# Editing a nanobody against a cAMP regulatory protein

The target was a cAMP regulatory protein from Betaproteobacteria.

Target sequence, possibly a single domain: METVRFLQQQPLFGGVGDAATQAIMQLMRPQEFAAGEVIVHEGDDGDSLFVICSGTVEVLKACPTAADPLGKRIAVLGVGDVFGEMELIDMQHRSASIRTLEPVRVLALDNGSLFRVYESDPPTFTLIVMNLARELSRRLRCIDDLAVRSPGTAAPATSD

Starting nanobody, numbered sequentially along the chain: QVQLQESGGGLVQAGGSLRLSCAASEHSFSNYPTGWFRQAPGKEREFVAAILRYDGSTYYADSVKGRFTISRDNAKRTQYLQMSSLKPEDTAVYYCAANGSYFGGVIFDNMDYWGQGTQVTVSS

Predicted starting complex, target first:
Amino acid sequence: METVRFLQQQPLFGGVGDAATQAIMQLMRPQEFAAGEVIVHEGDDGDSLFVICSGTVEVLKACPTAADPLGKRIAVLGVGDVFGEMELIDMQHRSASIRTLEPVRVLALDNGSLFRVYESDPPTFTLIVMNLARELSRRLRCIDDLAVRSPGTAAPATSD
Amino acid sequence: QVQLQESGGGLVQAGGSLRLSCAASEHSFSNYPTGWFRQAPGKEREFVAAILRYDGSTYYADSVKGRFTISRDNAKRTQYLQMSSLKPEDTAVYYCAANGSYFGGVIFDNMDYWGQGTQVTVSS
Repeated sequence: METVRFLQQQPLFGGVGDAATQAIMQLMRPQEFAAGEVIVHEGDDGDSLFVICSGTVEVLKACPTAADPLGKRIAVLGVGDVFGEMELIDMQHRSASIRTLEPVRVLALDNGSLFRVYESDPPTFTLIVMNLARELSRRLRCIDDLAVRSPGTAAPATSD
Repeated sequence: QVQLQESGGGLVQAGGSLRLSCAASEHSFSNYPTGWFRQAPGKEREFVAAILRYDGSTYYADSVKGRFTISRDNAKRTQYLQMSSLKPEDTAVYYCAANGSYFGGVIFDNMDYWGQGTQVTVSS
């Protein structure tokens, strides 16, 4: 059984208190998968995010030249990583397939359950959204730093 | 603004060992996925090894399992790739990489930050 402490250590749940985290955990569904199972298929409708509690998964994106029918491996995710969160935000089709590399346990949180958090505990919902925004802001800032560090390709927009 | 710099490459005979180091400029990336990739001439860059975010667990490409060991010293902002039982097929430019987002694991085609690479040549 995953603990409140485990979830609170994940960036997505940063600042969420014990009681609120416990309430969200009660809305999440534990799921287990054997090695080689596909948790989500690219192109499917999806309404859940997943927190990996044990094991590793691979992210596969359709690629015409790939030997694997699910496509090319573009990432590996492990304990504490989240997938499926973007579809929870924008309600679009799954952008990639997720297949287990070993036995995996996850906690799933669907869109309806997240909406119930919004209705019953808006401050907690706001923290989750702020945590997502913080990570996106940090990634955007990293892109800006890379642009500065490539002066041969950057326009000399600065007088310096 | 993470700068990554590899060192420790060189020429080594088959069956030999070599340790690569990768120094990072910013401490703030110590809790993100990091790893090593390699590219042989005329081939696509391929994944070698990674340290995953939460528990520091490691993941290896099948071609290097049991021969390579990845590790990290957060105090020195350095990760290491210990290579043993080297084969001519391991000849490549080795790249250190790190991800700047907690929503991704090791992204094989597009890690956020890359080093310039260090050449490893394994003679038969």

All structures here were modeled, so every effect on binding is a prediction and not a measurement.

## Step 1: R53H and Y54I

Both edits fell in the binder's CDR2. R53 had formed a salt bridge with target D81, hydrogen-bonded to Q10 and the G80 backbone, and rested against P11. Binder Y54 had lain among target F6, Q9, Q10 and V79, hydrogen-bonding to Q9.

The pair was best thought of as a large downgrade to predicted binding, and the starting design remained the incumbent. The variant could not be placed reliably on the target. Histidine is shorter than arginine and mostly uncharged, while isoleucine has no hydroxyl, so lost polar contacts may have been responsible.

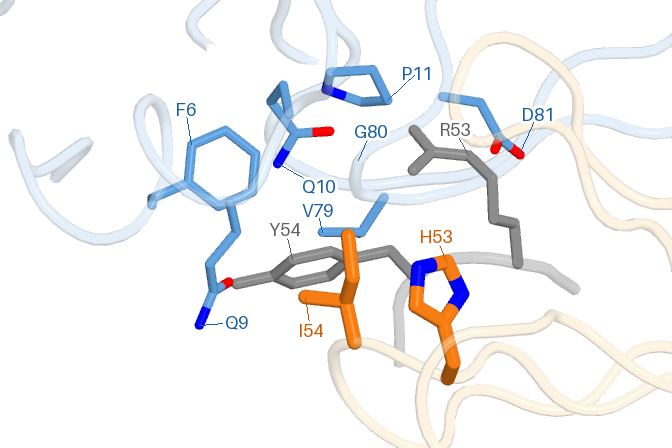
R53H and Y54I near target F6, Q9, Q10, P11, V79, G80 and D81, with old side chains gray, new ones orange and target residues blue. The close-ups each come from a single predicted structure, whose polar contacts are dashed; the text follows the consensus of the predictions, so the two can differ.

## Step 2: D55L and Y113I

Binder D55, in CDR2, had only grazed target V79. Binder Y113, in CDR3, had leaned on the target's helical C142.

With these edits in place, affinity was expected to fall steeply, and both were dropped. No dependable arrangement of the complex emerged. Both new side chains were hydrophobic, as were their prospective partners, and the sparse original contacts did not explain so large a loss.

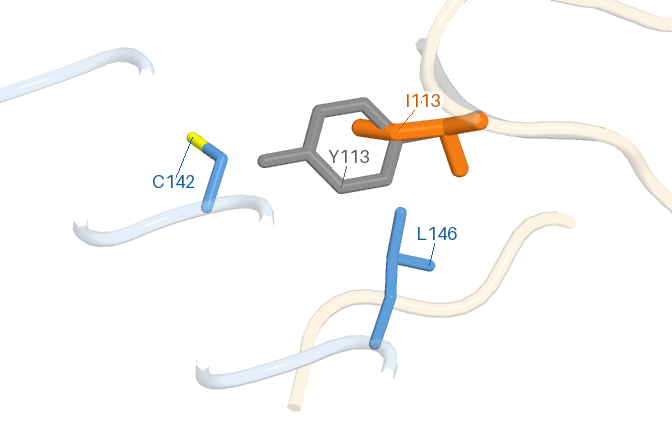
Y113I beside target C142 and L146, with the variant laid onto the earlier design's pose.

## Step 3: Y59R and D112N

In CDR2, binder Y59 had hydrogen-bonded to target R73 and touched V76 and L101. In CDR3, binder D112 had made a salt bridge with target R139.

Had the binder taken on both edits, the modeled result would have been a severe loss of binding, so the incumbent stood. The variant's position was uncertain. One edit added a positive charge near target R73 and the other removed a negative one near target R139, so either could have worsened the electrostatic match.

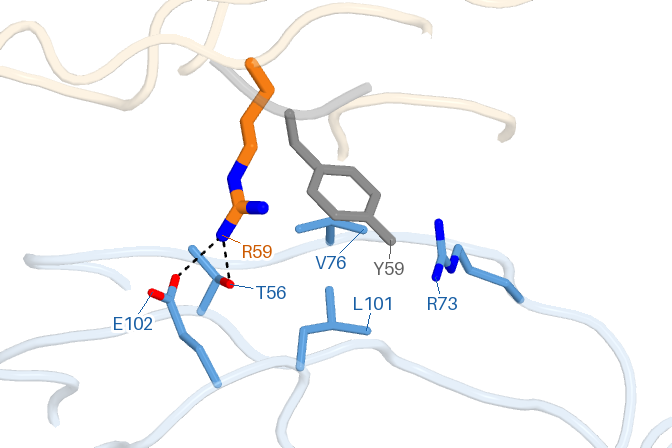
Y59R with target T56, R73, V76, L101 and E102.

## Step 4: V106G

Binder V106, in CDR3, had shared a backbone-to-backbone hydrogen bond with V76 on a target strand.

Once glycine was introduced, the computed interaction weakened greatly, and valine was kept. The binder no longer settled into a credible pose. Glycine can make the same backbone bond, but it is very flexible, whereas β-branched valine favors an extended chain. The side chain had probably helped hold the loop in shape for pairing.

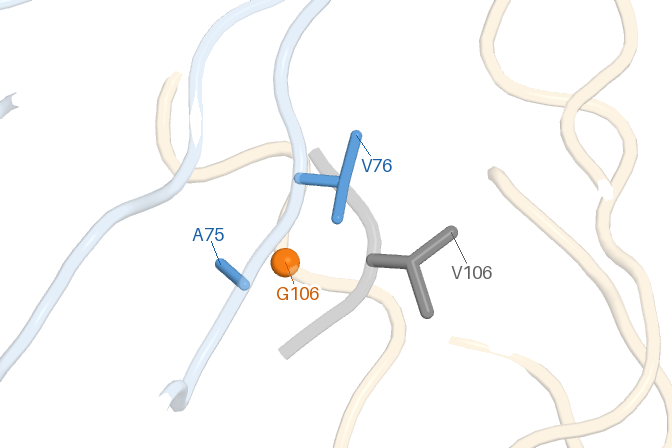
V106G next to target A75 and V76.

## Step 5: Y102L and F103L

These edits replaced neighboring rings in CDR3. Binder Y102 had touched target P11 and E135, hydrogen-bonding to the latter through its backbone. Binder F103 had nestled among target L12, E85, L132 and E135.

For this variant, binding was expected to be weaker than the incumbent's, and it was set aside. Its placement was too doubtful to assign contacts. Two leucines may have fitted the surface less well than the rings, although their separate effects were unknown.

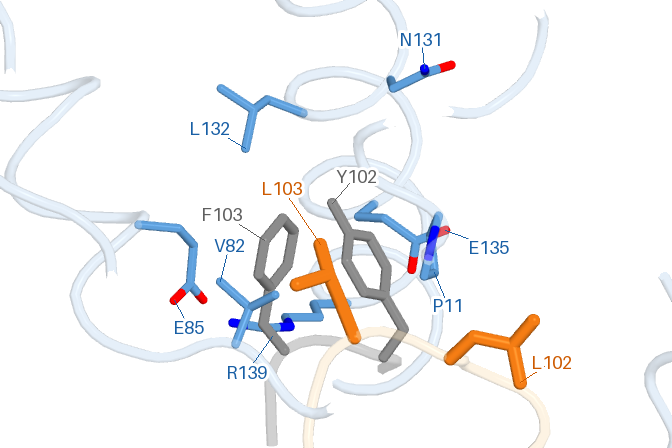
Y102L and F103L with target P11, V82, E85, N131, L132, E135 and R139.

## Step 6: L52I

Binder L52, in CDR2, had made only glancing contact with target T56, V76 and G78.

With isoleucine there, the modeled association seemed to deteriorate sharply, and leucine stayed. No convincing complex was obtained. Such light contacts did not account for the loss, though moving the side chain's branch closer to the backbone might have disturbed the loop.

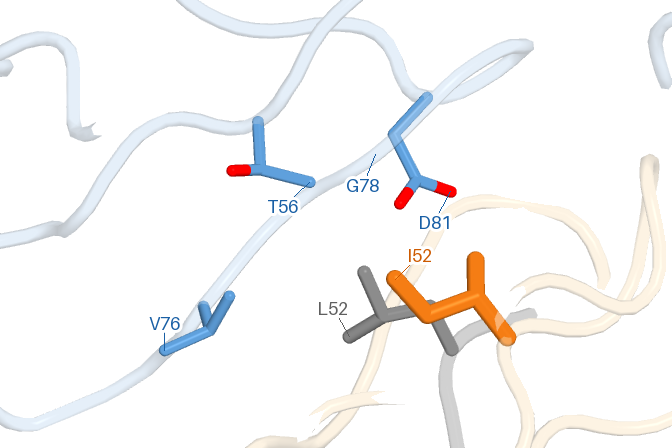
L52I near target T56, V76, G78 and D81.

## Step 7: F108K and Y113S

Both edits lay in CDR3. Binder F108 had covered the target strand from R73 to V76 and paired its backbone with that of I74. Binder Y113 had rested on target C142.

Together they amounted to a major downgrade in predicted binding, and neither was retained. The variant lacked a well-defined pose. Lysine would have traded a broad nonpolar face for a positive charge near target K72 and R73, a plausible penalty that could not be separated from the effect of serine.

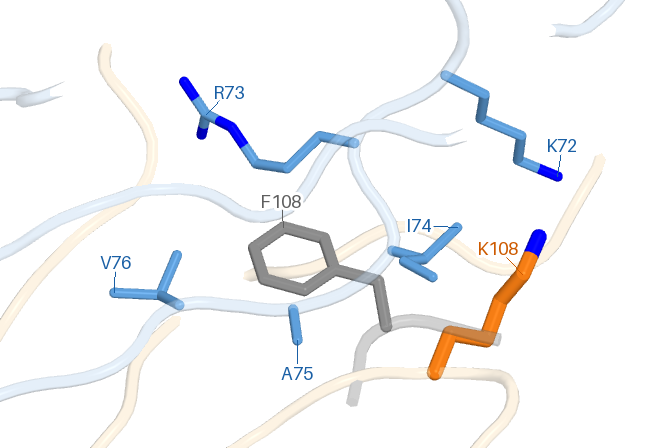
F108K along target K72, R73, I74, A75 and V76, with the variant laid onto the earlier design's pose.

## Step 8: Y59S and Y102Q

Binder Y59 had contacted target R73, V76 and L101 from CDR2, while binder Y102 had contacted target P11 and E135 from CDR3.

On replacement of both tyrosines, affinity was expected to increase, and this variant became the incumbent. The pose shifted. S59 kept contact with target V76, and Q102 merely brushed target P11. Binder L52 now pressed against target T56, binder F103 reached target P11, and the backbone of binder Y60 hydrogen-bonded to target R73.

Three binder-to-target contacts disappeared: the salt bridges from D109 to K72 and from D112 to R139, and the contact of Y113 with C142. Removing bulk may have allowed a better overall seating that outweighed these losses, but neither edit could be credited alone.

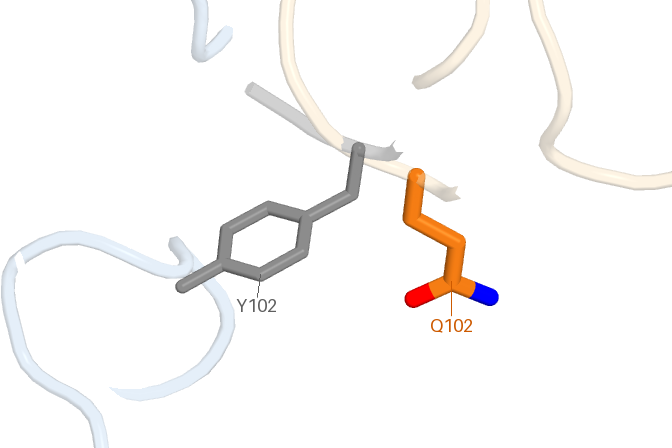
Y102Q, with the old binder laid onto the new pose and no target residue close enough to be drawn.

## Step 9: Y54F and F108L

Binder Y54 still sat among target F6, Q10 and V79 and hydrogen-bonded to Q9. Binder F108 still lay along target R73 to V76.

Had these edits been adopted, the predicted result would have been a heavy loss of binding, so the incumbent was unchanged. The model offered no trustworthy pose. Position 54 lost only a hydroxyl, while position 108 lost its ring. As this was the second poor variant lacking F108, the ring seemed the likelier cause, without being proven so.

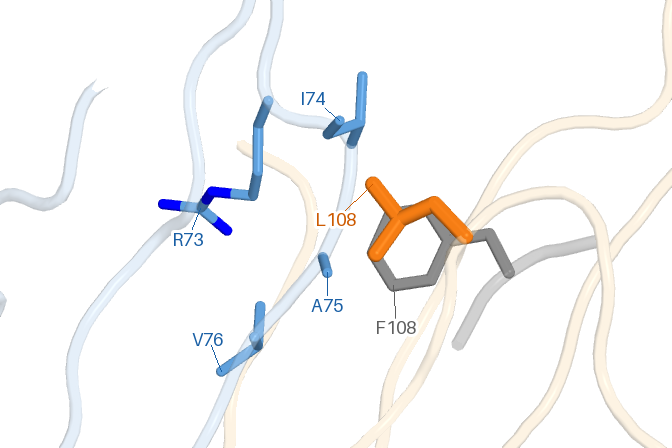
F108L beside target R73, I74, A75 and V76.

## Step 10: F103H and D112S

In the shifted pose, CDR3 residue F103 touched target P11 and E135, and binder D112 formed a salt bridge with target R138.

Once both edits were made, the modeled interaction weakened, and they were discarded. H103 retained the same two partners, whereas S112 only skimmed target C142. The missing charge pair may have mattered, or the smaller, more polar histidine ring may have packed less favorably.

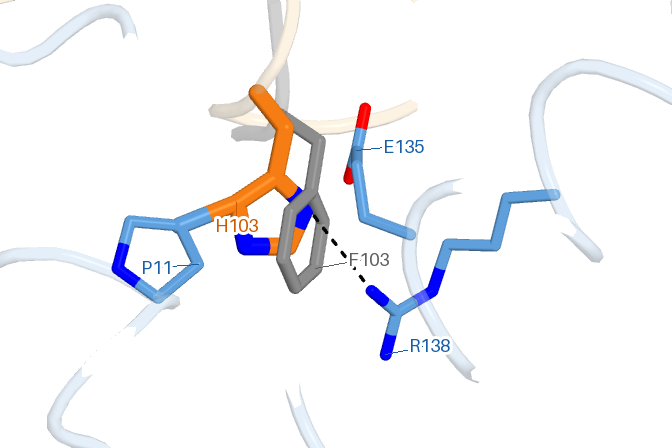
F103H with target P11, E135 and R138.

## Step 11: N99D and F108V

In CDR3, binder N99 had been in faint contact with target R138, and binder F108 had spanned target R73 to V76.

For this pair, binding was expected to be far weaker than the incumbent's, and both were rejected. Where the variant would sit was unclear. An aspartate near arginine was chemically reasonable, which suggested that valine was too small to replace the ring, although the aspartate could also have upset the loop.

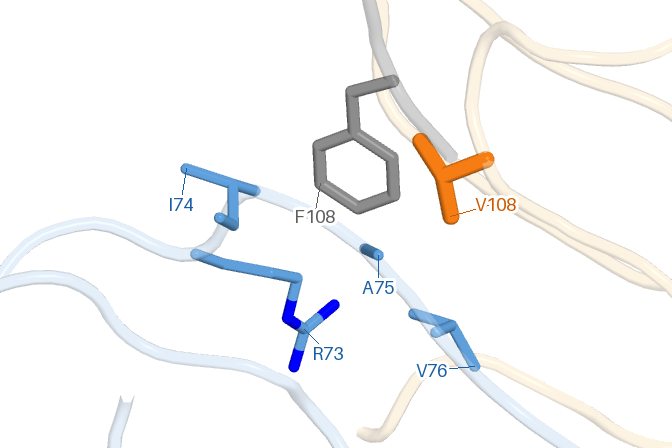
F108V beside target R73, I74, A75 and V76.

## Step 12: S59P

Binder S59, the CDR2 serine introduced in step 8, had rested against target V76.

With proline, the computed association seemed to improve, and the edit entered the incumbent. P59 kept the contact with target V76, and binder L52 gained one with target L77. Proline's compact, nonpolar ring probably suited a valine neighbor better than a hydroxyl did, and its restricted backbone may have steadied the loop.

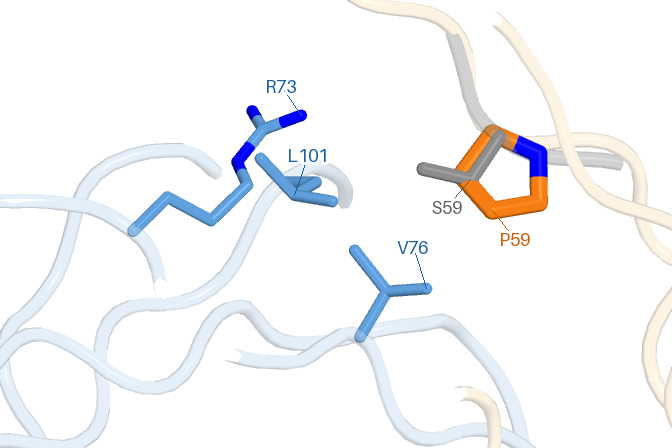
S59P with target R73, V76 and L101.

## Step 13: V106Y

Binder V106 now met target V76 through both packing and their backbone hydrogen bond.

Tyrosine here was best regarded as a large downgrade to predicted binding, and valine again remained. No reliable docking geometry was found. Taken with the glycine result, this suggested a need for a compact, strand-favoring residue: glycine offered too little support, and tyrosine was probably too bulky.

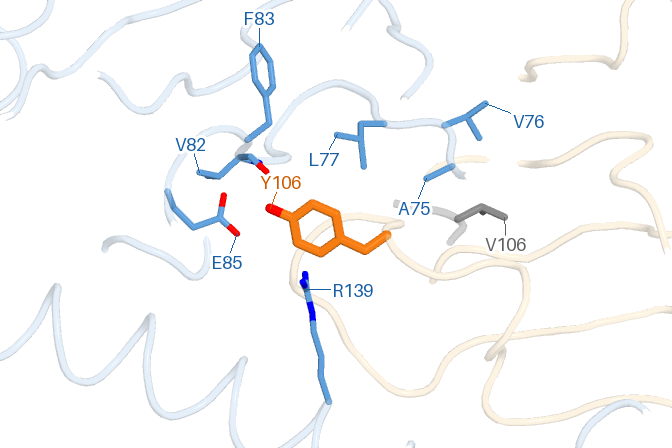
V106Y among target A75, V76, L77, V82, F83, E85 and R139, with the variant laid onto the earlier design's pose.

## Step 14: D112R

In the incumbent, CDR3 residue D112 had only a marginal contact with target C142.

In the event of this charge reversal, affinity was predicted to drop markedly, so aspartate was retained. R112 did form a salt bridge with target D145, and the contacts alone therefore did not explain the outcome. Repulsion from target R138 and R139, on the same helix, may have outweighed the new pair.

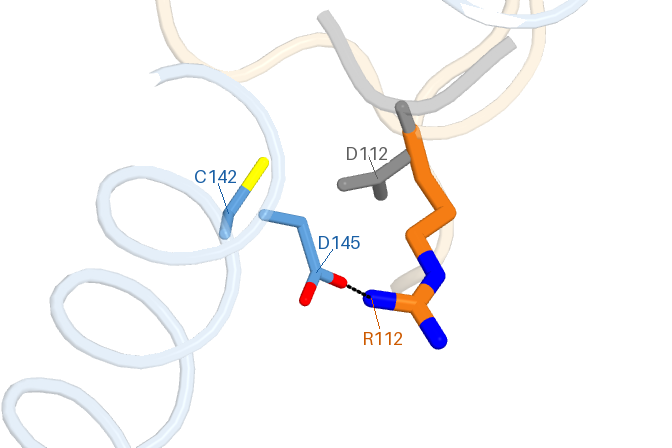
D112R with target C142 and D145.

## Step 15: R53H

This time the CDR2 edit was made alone. Binder R53 had retained its salt bridge to target D81, its hydrogen bonds to Q10 and the G80 backbone, and its contact with P11.

Had the binder taken on histidine, the result would have been a loss of modeled binding, and arginine stayed. H53 made no persistent contact with the target. It apparently lacked the reach and hydrogen-bonding capacity of arginine, which may also have contributed to the result of step 1.

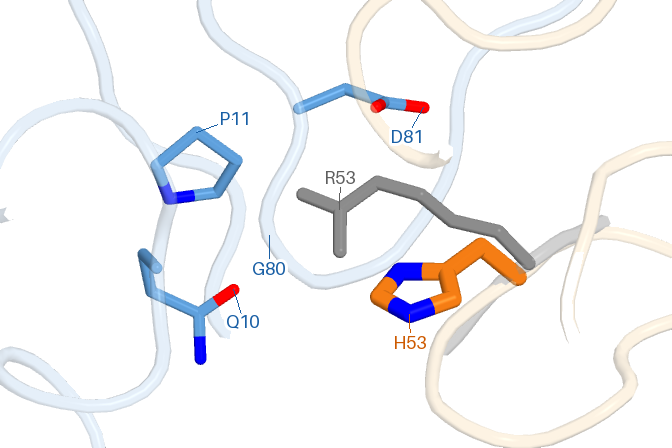
R53H with target Q10, P11, G80 and D81.

## Step 16: Y54G and G104Y

Binder Y54, in CDR2, had touched target F6, Q10 and V79 and hydrogen-bonded to Q9. Binder G104, in CDR3, had come just within reach of target D81 and R139.

Once the two edits were introduced, the predicted interaction strengthened, and both passed into the incumbent. G54 only grazed target V79, but Y104 lay against target P11, D81 and E135. Binder F103 lost its contact with target E135.

The new ring probably filled space that glycine had left empty, perhaps helped by greater freedom in CDR2, though neither edit was tested alone. Y54 was dispensable in this setting, which pointed further toward the accompanying edits in steps 1 and 9.

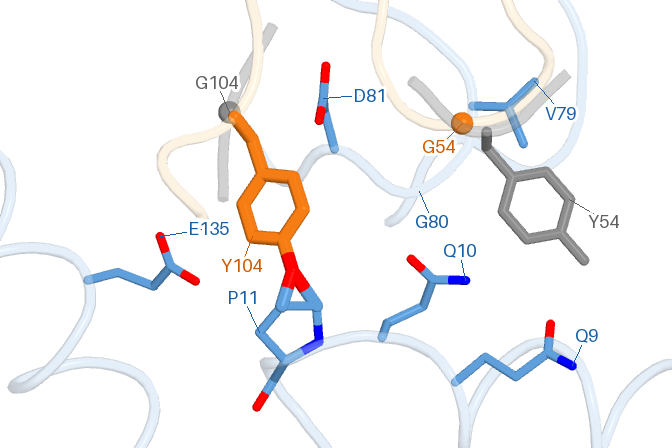
G104Y and Y54G with target Q9, Q10, P11, V79, G80, D81 and E135.

## Step 17: R53Y

By now, CDR2 residue R53 hydrogen-bonded to target Q10 and touched P11, without its former salt bridge.

For the tyrosine variant, binding was expected to be much weaker than the incumbent's, and it was not kept. Y53 found no lasting partner. Binder Y104 also lost target P11, and binder N110 lost target C142. Since neither ring tried here engaged the target, arginine's long, flexible, polar side chain seemed to matter even without the bridge.

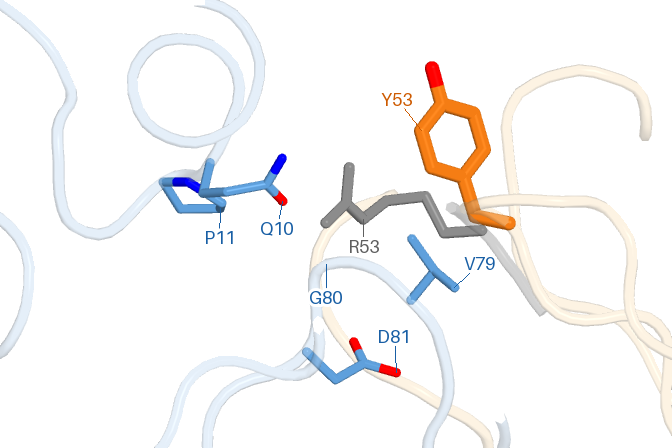
R53Y with target Q10, P11, V79, G80 and D81.

## The resulting design

The best design came from step 16 and differed from the start by Y54G, Y59P, Y102Q and G104Y. Its modeled interface was well defined, and its predicted binding was far better than the starting nanobody's.

Final sequence: QVQLQESGGGLVQAGGSLRLSCAASEHSFSNYPTGWFRQAPGKEREFVAAILRGDGSTPYADSVKGRFTISRDNAKRTQYLQMSSLKPEDTAVYYCAANGSQFYGVIFDNMDYWGQGTQVTVSS

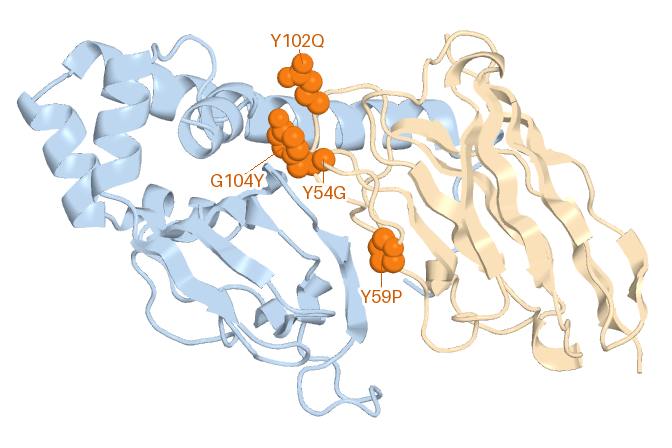
The whole final complex, with the target pale blue, the binder pale orange and side chains that differ from the start as orange spheres.

## What this target wants from a binder

Above all, the predictions favored a CDR3 paired with the target strand from R73 to V76. Compact, β-branched V106 and aromatic F108 of the binder supplied the backbone hydrogen bonds, although the evidence for F108 came only from paired edits. Beside them, binder Y104 set a ring against target P11, D81 and E135, and binder S101, Q102, I107 and N110 met the target helix around R138, R139 and C142.

In CDR2, the models favored arginine at 53 to reach target Q10 and P11, leucine at 52 against target T56, V76 and L77, and a small, rigid proline at 59 against target V76. The framework also took part, with binder E44 bridging to target K72, F47 touching target V76, and R45 and W114 touching target P156.

The predictions argued against glycine or tyrosine at binder position 106, histidine or tyrosine at 53, isoleucine at 52 and arginine at 112. More tentatively, they discouraged replacing the phenylalanines at 103 and 108. Overall fit appeared to matter more than any single salt bridge: predicted binding improved in a step that broke two and fell in a step that made a new one.